Side-chain changes in an antibody Fv designed against a PIN domain-containing protein

The target is a PIN domain-containing protein from unclassified Bacteroidota, possibly a single domain of it: MKLLLDTQAFIWFSENDKSLSQKIKNEIEDTDNLIMVSIASLWEMTIKMGLGKLKLSCDIEKMIEKLYQNGFELLTILPDHLIKLSTLNLFHRNPFDRIIISQGLYENIRIISSDPIFDEYGVRRVWY

The starting antibody Fv has these heavy and light chains: VH: QVQLQQSGADLVRPGASVKLSCTASGFIYTSYLIHWVKQRPEQGLEWIGRIILGRGAAKYAPKFQDKATLTADTSSNTAYLQLSSLTSEDTAVYYCGRISSYDSWGQGTTLTVSS VL: DIVMTQSQKLMSTSVGDRVSITCKASQIVGNYLAWYQQKPGQSPKPLIYLAKYRYTGVPDRFTGSGSGTDFTLTINNVQSDDLADYFCLQDWTARLTFGAGTKLELK

This is the structural model for those sequences.
Amino acid sequence: MKLLLDTQAFIWFSENDKSLSQKIKNEIEDTDNLIMVSIASLWEMTIKMGLGKLKLSCDIEKMIEKLYQNGFELLTILPDHLIKLSTLNLFHRNPFDRIIISQGLYENIRIISSDPIFDEYGVRRVWY
Amino acid sequence: QVQLQQSGADLVRPGASVKLSCTASGFIYTSYLIHWVKQRPEQGLEWIGRIILGRGAAKYAPKFQDKATLTADTSSNTAYLQLSSLTSEDTAVYYCGRISSYDSWGQGTTLTVSS
Amino acid sequence: DIVMTQSQKLMSTSVGDRVSITCKASQIVGNYLAWYQQKPGQSPKPLIYLAKYRYTGVPDRFTGSGSGTDFTLTINNVQSDDLADYFCLQDWTARLTFGAGTKLELK
């Protein structure tokens, strides 16, 4: 099945962080699953790394390389994603999360996210 | 964009094995996920499977599970399709490709199985 | 497996005409439908992804429409260079399936 990672889930997976349960890690590594990462996540990470608010084991270029080497697909932002975003209620203020949520809703894709606020938007959230 | 260069045409005898190659070149910011597709004369396209070059992880269509073996050499960005126990039904053009929003296809490899 | 049906096997047309090629999925595939062009002796060339978005370099006369199970590739102002086979593909599932193709020929 298709699974969209939110920014935090992508970071935790890329850093082999224990905040991802083994069950979630197994879902991401399952070859029956098609894993997607939004360009909005890379944009958010780039901003936070540039501000010194996010420290990773490698730079953004190597993170992108790892994304593709794992067989993940980069989900770009299409006009229909922005149209969907324009209809969303403001349940929280994170603009990157809201774009990722819009992509999940428009594409009818489940989102791996630890943040229960995603449920308020009606996405199919996966977290164990 | 990524360019996929496939190995040349091959003529083999029934019962033999063959190993076809597909080498990726170009921009590194593209998917390392390579699909393999079979096209017999006057027949449609059949998905064989796919491999993740960076991990060597492969997935197969059930029809090809006992026929095909997908491998990868990450150092050369090359995917391989090995076909075993060849019969005349394996005579086809074999394509490798990235099949997604940014896809590209190799030029195809013609395999002929003949006595 | 999801069966992709292209009911039109062969279509004859003239330069300047508008042609519509259909594709039906046996199950809902959402928007995960692509269109390819294949000329004799060549590999498939991508035209449309996500049912309606053109790949870079594809002329505006090619348009895709539909969602769910019913999809259409429309070629406006057909050119002689458009003589080819046209296939749909679903990539909603990990196991890709293709339509049998529609051959477009000029009168």

Numbering is sequential along each chain, and antibody residues are labelled heavy or light. All structures and effects on binding come from computed models of the complex, not from measurements.

At the start, the heavy chain covers helical target residues Glu29, Ile64 and Tyr68 to Asn70, loop residues Thr31, Asp32 and Gly71, and the strand residue Glu73. The light chain meets target Lys2, Leu78, Asp80, Glu107 and Ile109. The site is rich in acidic side chains, and salt bridges join heavy Lys59 to target Asp32 and light Lys52 to target Asp80.

Light Gly30Asn + Leu96Tyr gives a large predicted gain over the start and becomes the best design so far. In CDR-L1, light Gly30 has no steady contact, whereas asparagine supplies an amide that rests against target Asn108 and hydrogen-bonds to it. Neither residue at light 96 engages the target consistently. Elsewhere, light Tyr53 gains packing with target Pro79, and heavy Ser100 loses its hydrogen bond to target Glu73. The amide pairing is a plausible cause, but the changes are not tested separately.

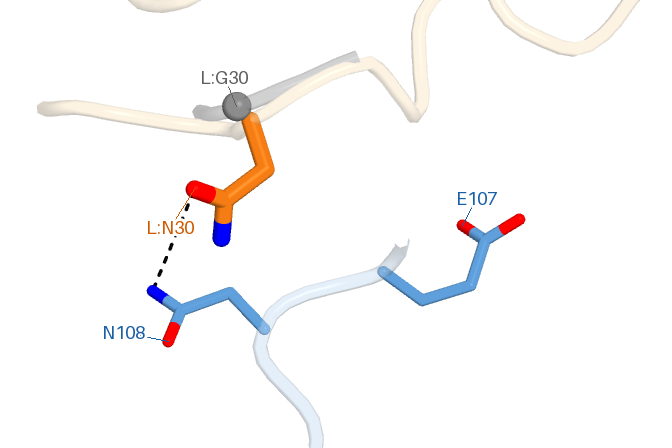
Light Gly30Asn beside target Glu107 and Asn108, with the old residue in gray, the new in orange and the target's residues in blue. Throughout, dashed lines are the polar contacts of just the one model drawn; the text goes by what most predictions agree on, which may be fewer bonds.

Light Asn30Thr + Tyr53Val ranks far worse and is dropped. The model cannot place this antibody reliably, so only the former contacts can be read. Light Asn30 bonds to target Asn108, while light Tyr53 lies against target Leu78 and Pro79 and hydrogen-bonds to Asp80. Short, branched replacements probably cannot reach the same partners, though either change could be responsible.

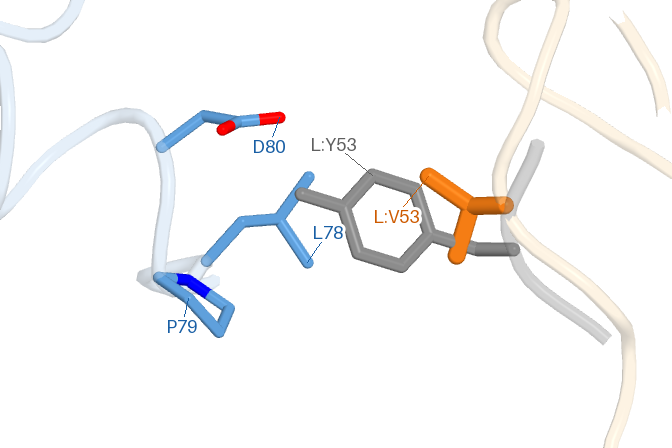
Light Tyr53Val with target Leu78, Pro79 and Asp80.

Heavy Ser101Gln leaves the ranking about the same and is not kept. The longer side chain reaches from CDR-H3 to hydrogen-bond with target Thr76, where serine has no steady partner. Heavy Arg55 meanwhile gains packing with target Glu29 but loses a bond to the target Asn70 backbone. An added hydrogen bond need not help, since polar groups give up water to form it.

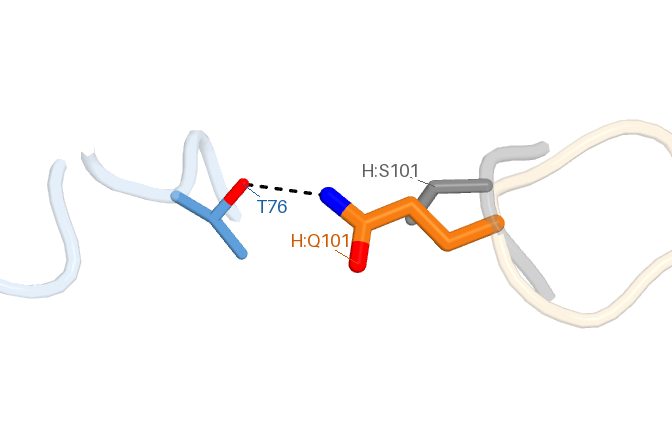
Heavy Ser101Gln with target Thr76.

With heavy Tyr32Arg, the modelled interface improves, and the change is carried forward. Arginine at this CDR-H1 position lies against target Tyr68, as the tyrosine does, and a new hydrogen bond appears between heavy Tyr102 and target Glu73. Added positive charge may suit the acidic surface, although the arginine forms no salt bridge.

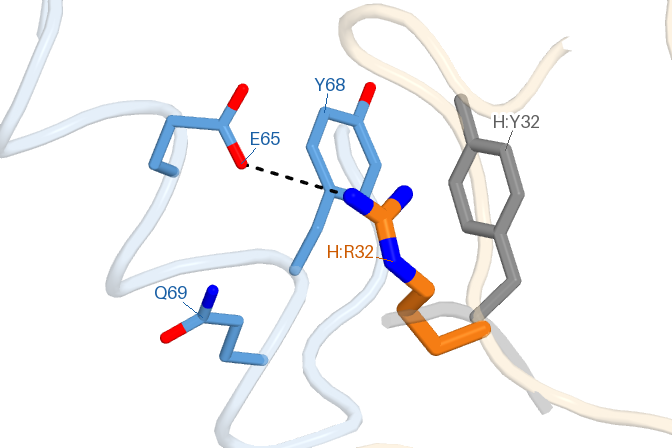
Heavy Tyr32Arg with target Glu65, Tyr68 and Gln69.

Light Asn31Ala + Tyr96Ser comes out about level with the best design so far and is not adopted. Light Asn31 only grazes target Tyr106 and Glu107, and light Tyr96 only grazes target Leu34. The smaller residues give up these marginal contacts, while heavy Lys59 settles against target Thr31 and Asp32. Neither replaced side chain appears essential.

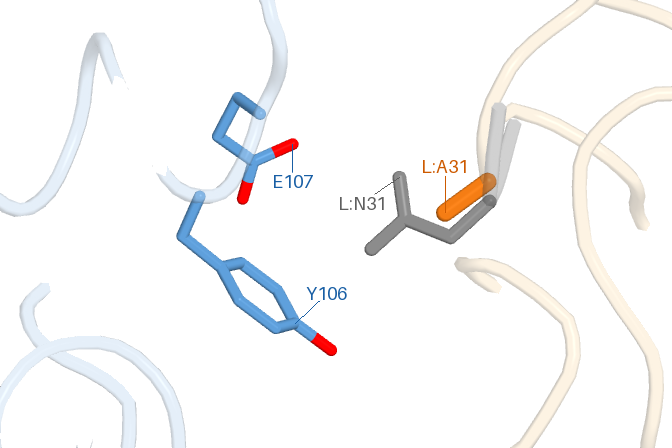
Light Asn31Ala with target Tyr106 and Glu107.

Heavy Arg55Tyr + light Ala94Ser produces a large predicted loss and is discarded. No dependable arrangement of the complex emerges. Before the change, heavy Arg55 in CDR-H2 hydrogen-bonds to the backbone of target Glu29 and Asn70, and light Ala94 sits against target Asp32. A rigid, neutral ring is probably a poor substitute for flexible, charged arginine, but the serine may also contribute.

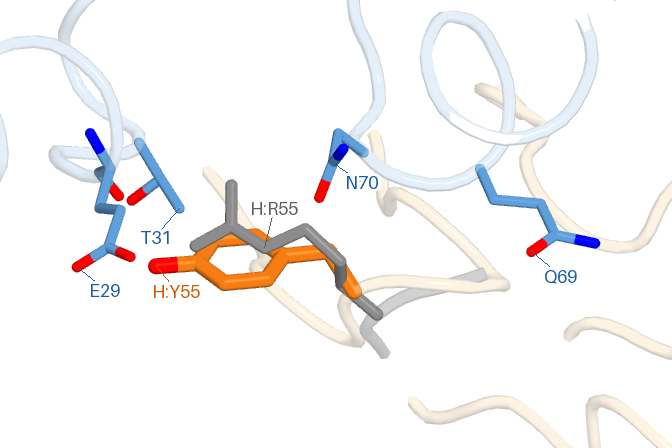
Heavy Arg55Tyr, laid onto the earlier design's pose, with target Glu29, Thr31, Gln69 and Asn70.

Heavy Arg55Gln is predicted to bind far more weakly, so arginine stays. Glutamine still touches and hydrogen-bonds to target Asn70, but the bond to the target Glu29 backbone disappears. Heavy Leu33 also leaves target Gly71, and heavy Tyr102 loses its bond to target Glu73. Hydrogen-bonding ability alone seems insufficient at this position.

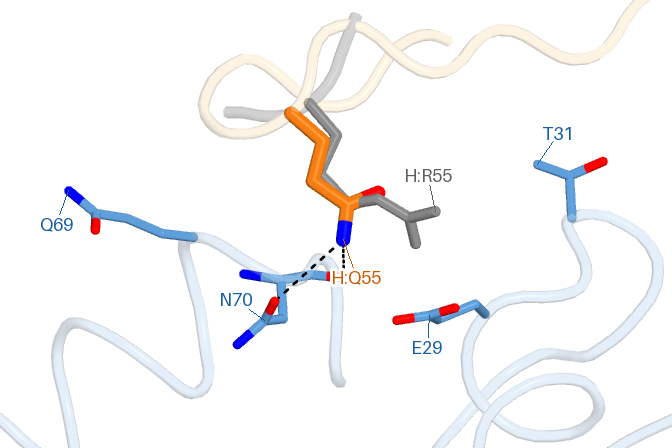
Heavy Arg55Gln with target Glu29, Thr31, Gln69 and Asn70.

Heavy Arg55Ser comes out behind in the prediction and is set aside. Serine loses the contacts with target Glu29 and Asn70 and merely brushes Gln69. Like glutamine, it lacks the charge and reach of arginine, which may account for both losses. The direct contacts do not explain why serine costs less, although it leaves the rest of the interface intact.

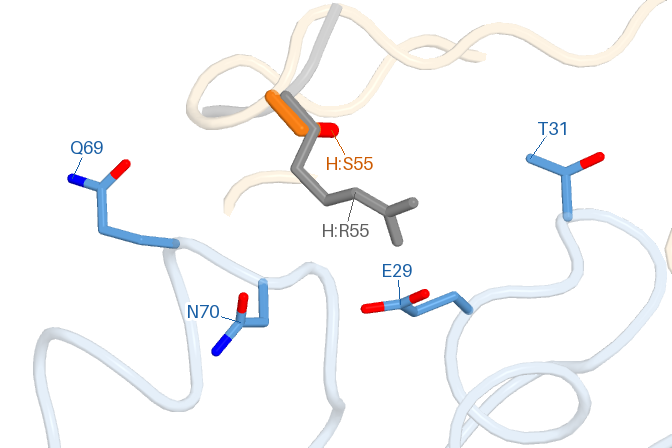
Heavy Arg55Ser with target Glu29, Thr31, Gln69 and Asn70.

With heavy Ala57Asp + light Tyr96Trp, the modelled interface deteriorates sharply, and neither change is kept. The aspartate in CDR-H2 fits more closely against target Thr31 than alanine does, while the tryptophan in CDR-L3 finds no steady partner. Contacts of heavy Leu33 with target Gly71 and heavy Tyr102 with target Glu73 are lost. A carboxylate may be unwelcome near the target's acidic residues, or the bulky indole may shift the antibody loops.

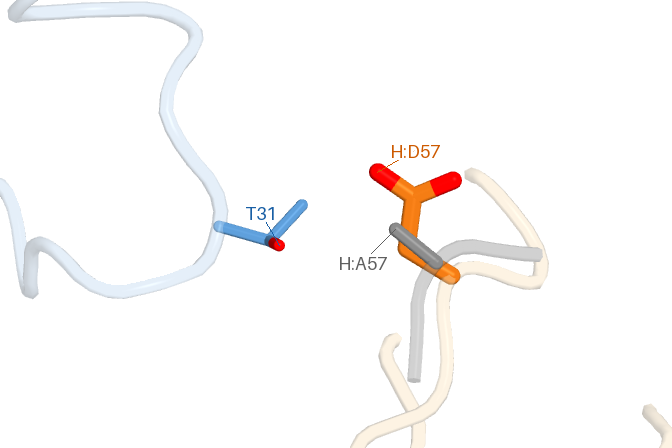
Heavy Ala57Asp with target Thr31.

Heavy Tyr29Asn + Arg50Gln ranks worse and is dropped. Heavy Tyr29 lies along a target helix, covering Glu61 and Ile64 and hydrogen-bonding to Glu61. Asparagine keeps only the bond from its own backbone to target Tyr68. At heavy 50, glutamine loses the arginine's bond to the target Thr31 backbone. Contacts gained by heavy Arg32 and light Ala94 apparently do not compensate, and the cost cannot be divided between the changes.

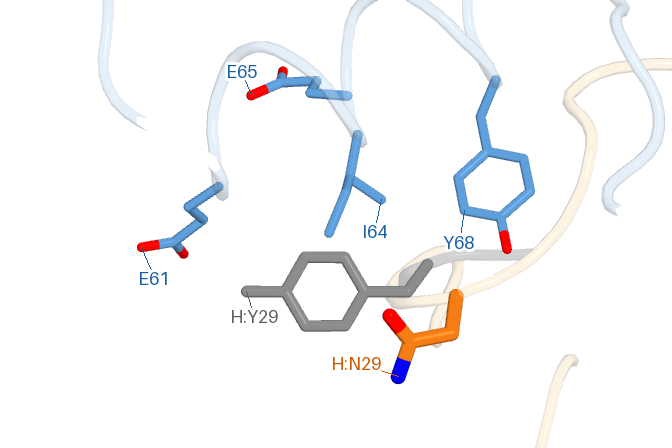
Heavy Tyr29Asn with target Glu61, Ile64, Glu65 and Tyr68.

Heavy Thr30Val + Leu33Met makes little difference to the prediction and is not carried forward. Valine skims target Tyr68 just as threonine does. Methionine trades the leucine's packing against target Gly71 for glancing contacts with Leu34, Gly71 and Glu73. Hydrogen bonds from heavy Tyr29 to target Tyr68 and heavy Tyr102 to target Glu73 also vanish, which suggests that neither is decisive.

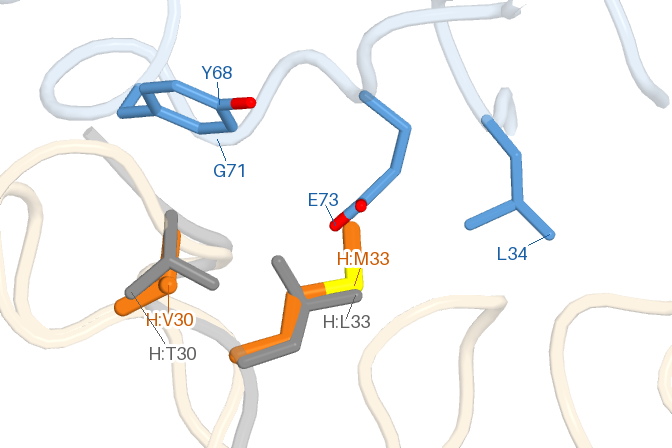
Heavy Thr30Val + Leu33Met with target Leu34, Tyr68, Gly71 and Glu73.

Light Asn31Leu + Tyr32His is predicted to bind more tightly and becomes the best design so far. Leucine turns a faint contact with target Tyr106 into packing, as suits a nonpolar side chain beside an aromatic ring. Histidine keeps the tyrosine's place against target Lys2, Glu107 and Ile109, and hydrogen-bonds to Lys2 and the Glu107 backbone in place of the earlier Glu107 bond. Its ring can both accept and donate hydrogen bonds, which may suit these partners. Light Leu50 also gains packing with target Glu107, while light Trp92 leaves target Ile109. The gain belongs to the pair.

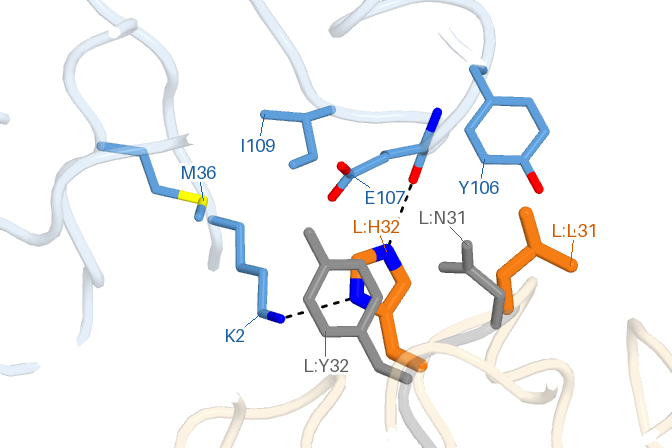
Light Asn31Leu + Tyr32His with target Lys2, Met36, Tyr106, Glu107 and Ile109.

Light Leu31Asn + Trp92Arg brings a predicted loss and is discarded. Restoring asparagine gives up the packing against target Tyr106. In CDR-L3, arginine replaces a loosely engaged tryptophan and puts positive charge near target Arg124. Light Asp91 gains a salt bridge to target Lys2, but light His32 loses contact with target Ile109. Both lost packing and charge repulsion are plausible causes.

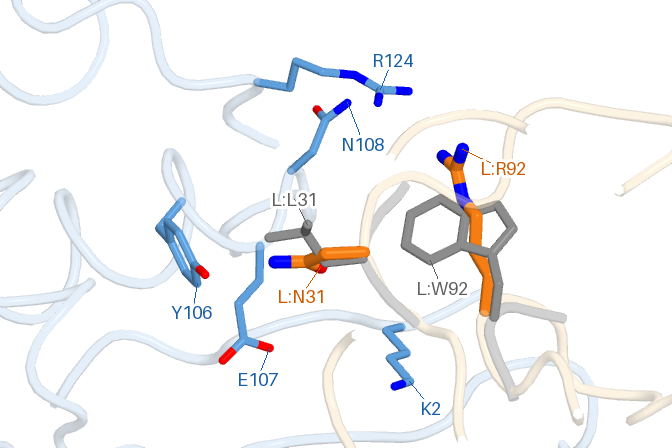
Light Leu31Asn + Trp92Arg with target Lys2, Tyr106, Glu107, Asn108 and Arg124.

Heavy Arg55Lys ranks about equally, and arginine is retained. Lysine stays against target Asn70 without the hydrogen bond to the target Glu29 backbone. Given the losses with glutamine and serine, this suggests that a long, positively charged side chain matters more here than that particular bond.

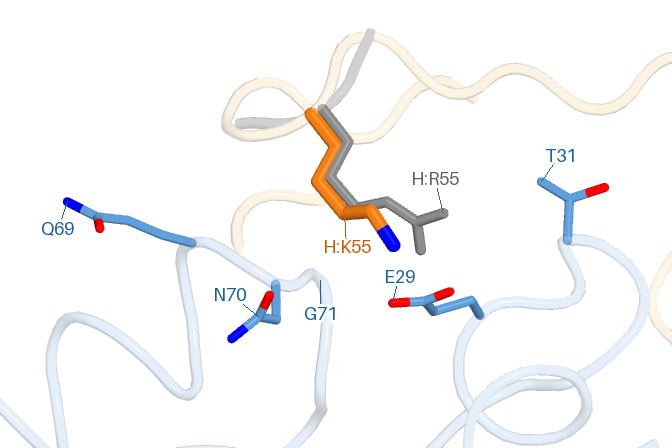
Heavy Arg55Lys with target Glu29, Thr31, Gln69, Asn70 and Gly71.

Light Leu50Asn falls behind in the prediction, so leucine stays. This CDR-L2 position exchanges packing against target Glu107 for a hydrogen bond to the same residue. The bond probably does not repay the lost nonpolar contact and the cost of removing water from the amide.

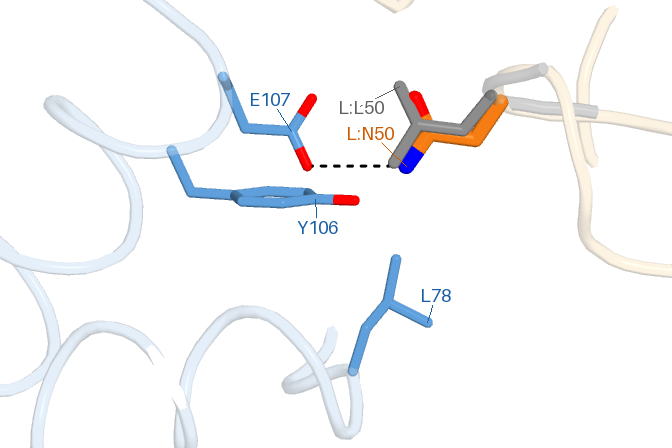
Light Leu50Asn with target Leu78, Tyr106 and Glu107.

With heavy Arg32Ile + light His32Arg, the modelled interface deteriorates, and the pair is dropped. Isoleucine contacts target Tyr68 and Gln69 but removes a positive charge. The new light arginine forms salt bridges with target Glu73 and Glu107, yet sits close to the like charge of target Lys2 and loses the histidine's packing with Glu107 and Ile109. Heavy Ser31 and Tyr102 both lose their bonds to target Glu73. Repulsion and displaced partners may outweigh the salt bridges, though neither change is isolated.

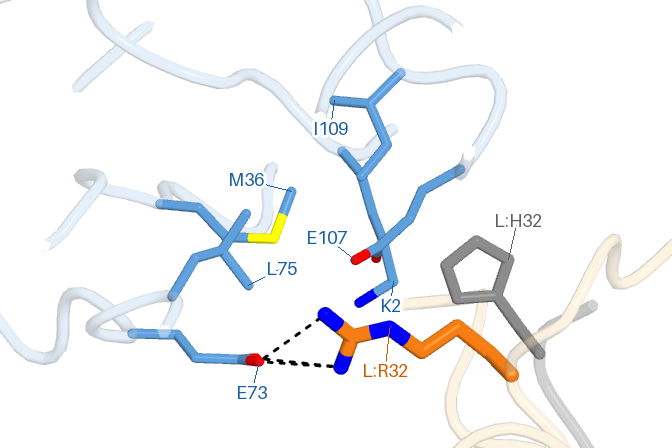
Light His32Arg with target Lys2, Met36, Glu73, Leu75, Glu107 and Ile109.

Heavy Arg55Ser + light Trp92Tyr is predicted to bind more weakly and is not kept. Serine again gives up target Glu29 and Asn70. The tyrosine, like the tryptophan, makes only glancing contacts, including those with target Lys2 and Asn108. Since heavy Arg55Ser alone ranks worse in an earlier design, it could account for this result, and the tyrosine's effect remains uncertain.

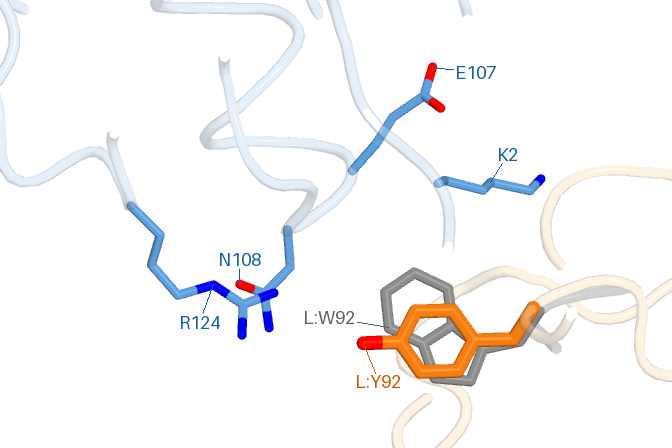
Light Trp92Tyr with target Lys2, Glu107, Asn108 and Arg124.

The best design overall carries heavy Tyr32Arg and light Gly30Asn + Asn31Leu + Tyr32His + Leu96Tyr. It ranks far better than the start, and its interface is predicted with confidence. Its sequence is: VH: QVQLQQSGADLVRPGASVKLSCTASGFIYTSRLIHWVKQRPEQGLEWIGRIILGRGAAKYAPKFQDKATLTADTSSNTAYLQLSSLTSEDTAVYYCGRISSYDSWGQGTTLTVSS VL: DIVMTQSQKLMSTSVGDRVSITCKASQIVNLHLAWYQQKPGQSPKPLIYLAKYRYTGVPDRFTGSGSGTDFTLTINNVQSDDLADYFCLQDWTARYTFGAGTKLELK

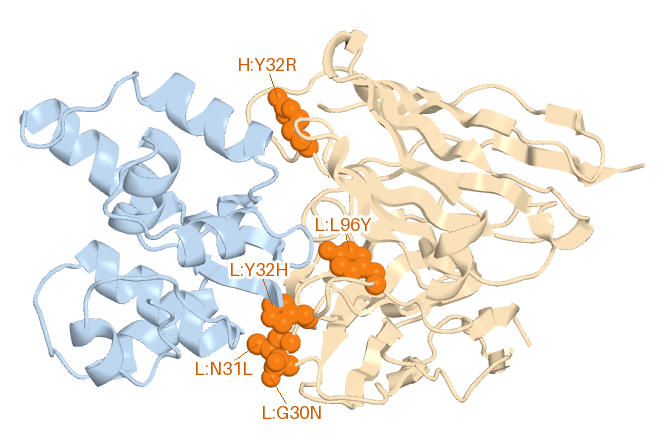
The whole final complex, with the target in pale blue, the antibody in pale orange and the side chains that differ from the start as orange spheres.

On the heavy chain, the predictions favor long, positively charged side chains facing this acidic site. The clearest cases are arginine or lysine at heavy 55, against target Asn70, and arginine over tyrosine at heavy 32, against target Tyr68. The favored model also keeps aromatic heavy Tyr29 on target Glu61 and Ile64, heavy Arg50 at the target Thr31 backbone, and heavy Lys59 paired with target Asp32.

On the light chain, the predictions favor nonpolar Leu50 against target Glu107. Paired changes also support an amide at light 30 for target Asn108, a nonpolar residue at light 31 for target Tyr106, histidine at light 32 between target Lys2 and Glu107, and tyrosine at light 53 across target Leu78 to Asp80. Heavy 30, 33 and 101 appear more tolerant, and light 96 accepts serine.

The predictions argue against neutral replacements at heavy 55 and against trading packing for a hydrogen bond at light 50. More tentatively, they disfavor acidic heavy 57 combined with bulky light 96, and positive charge beside target Lys2 or Arg124, however acidic the rest of the site is.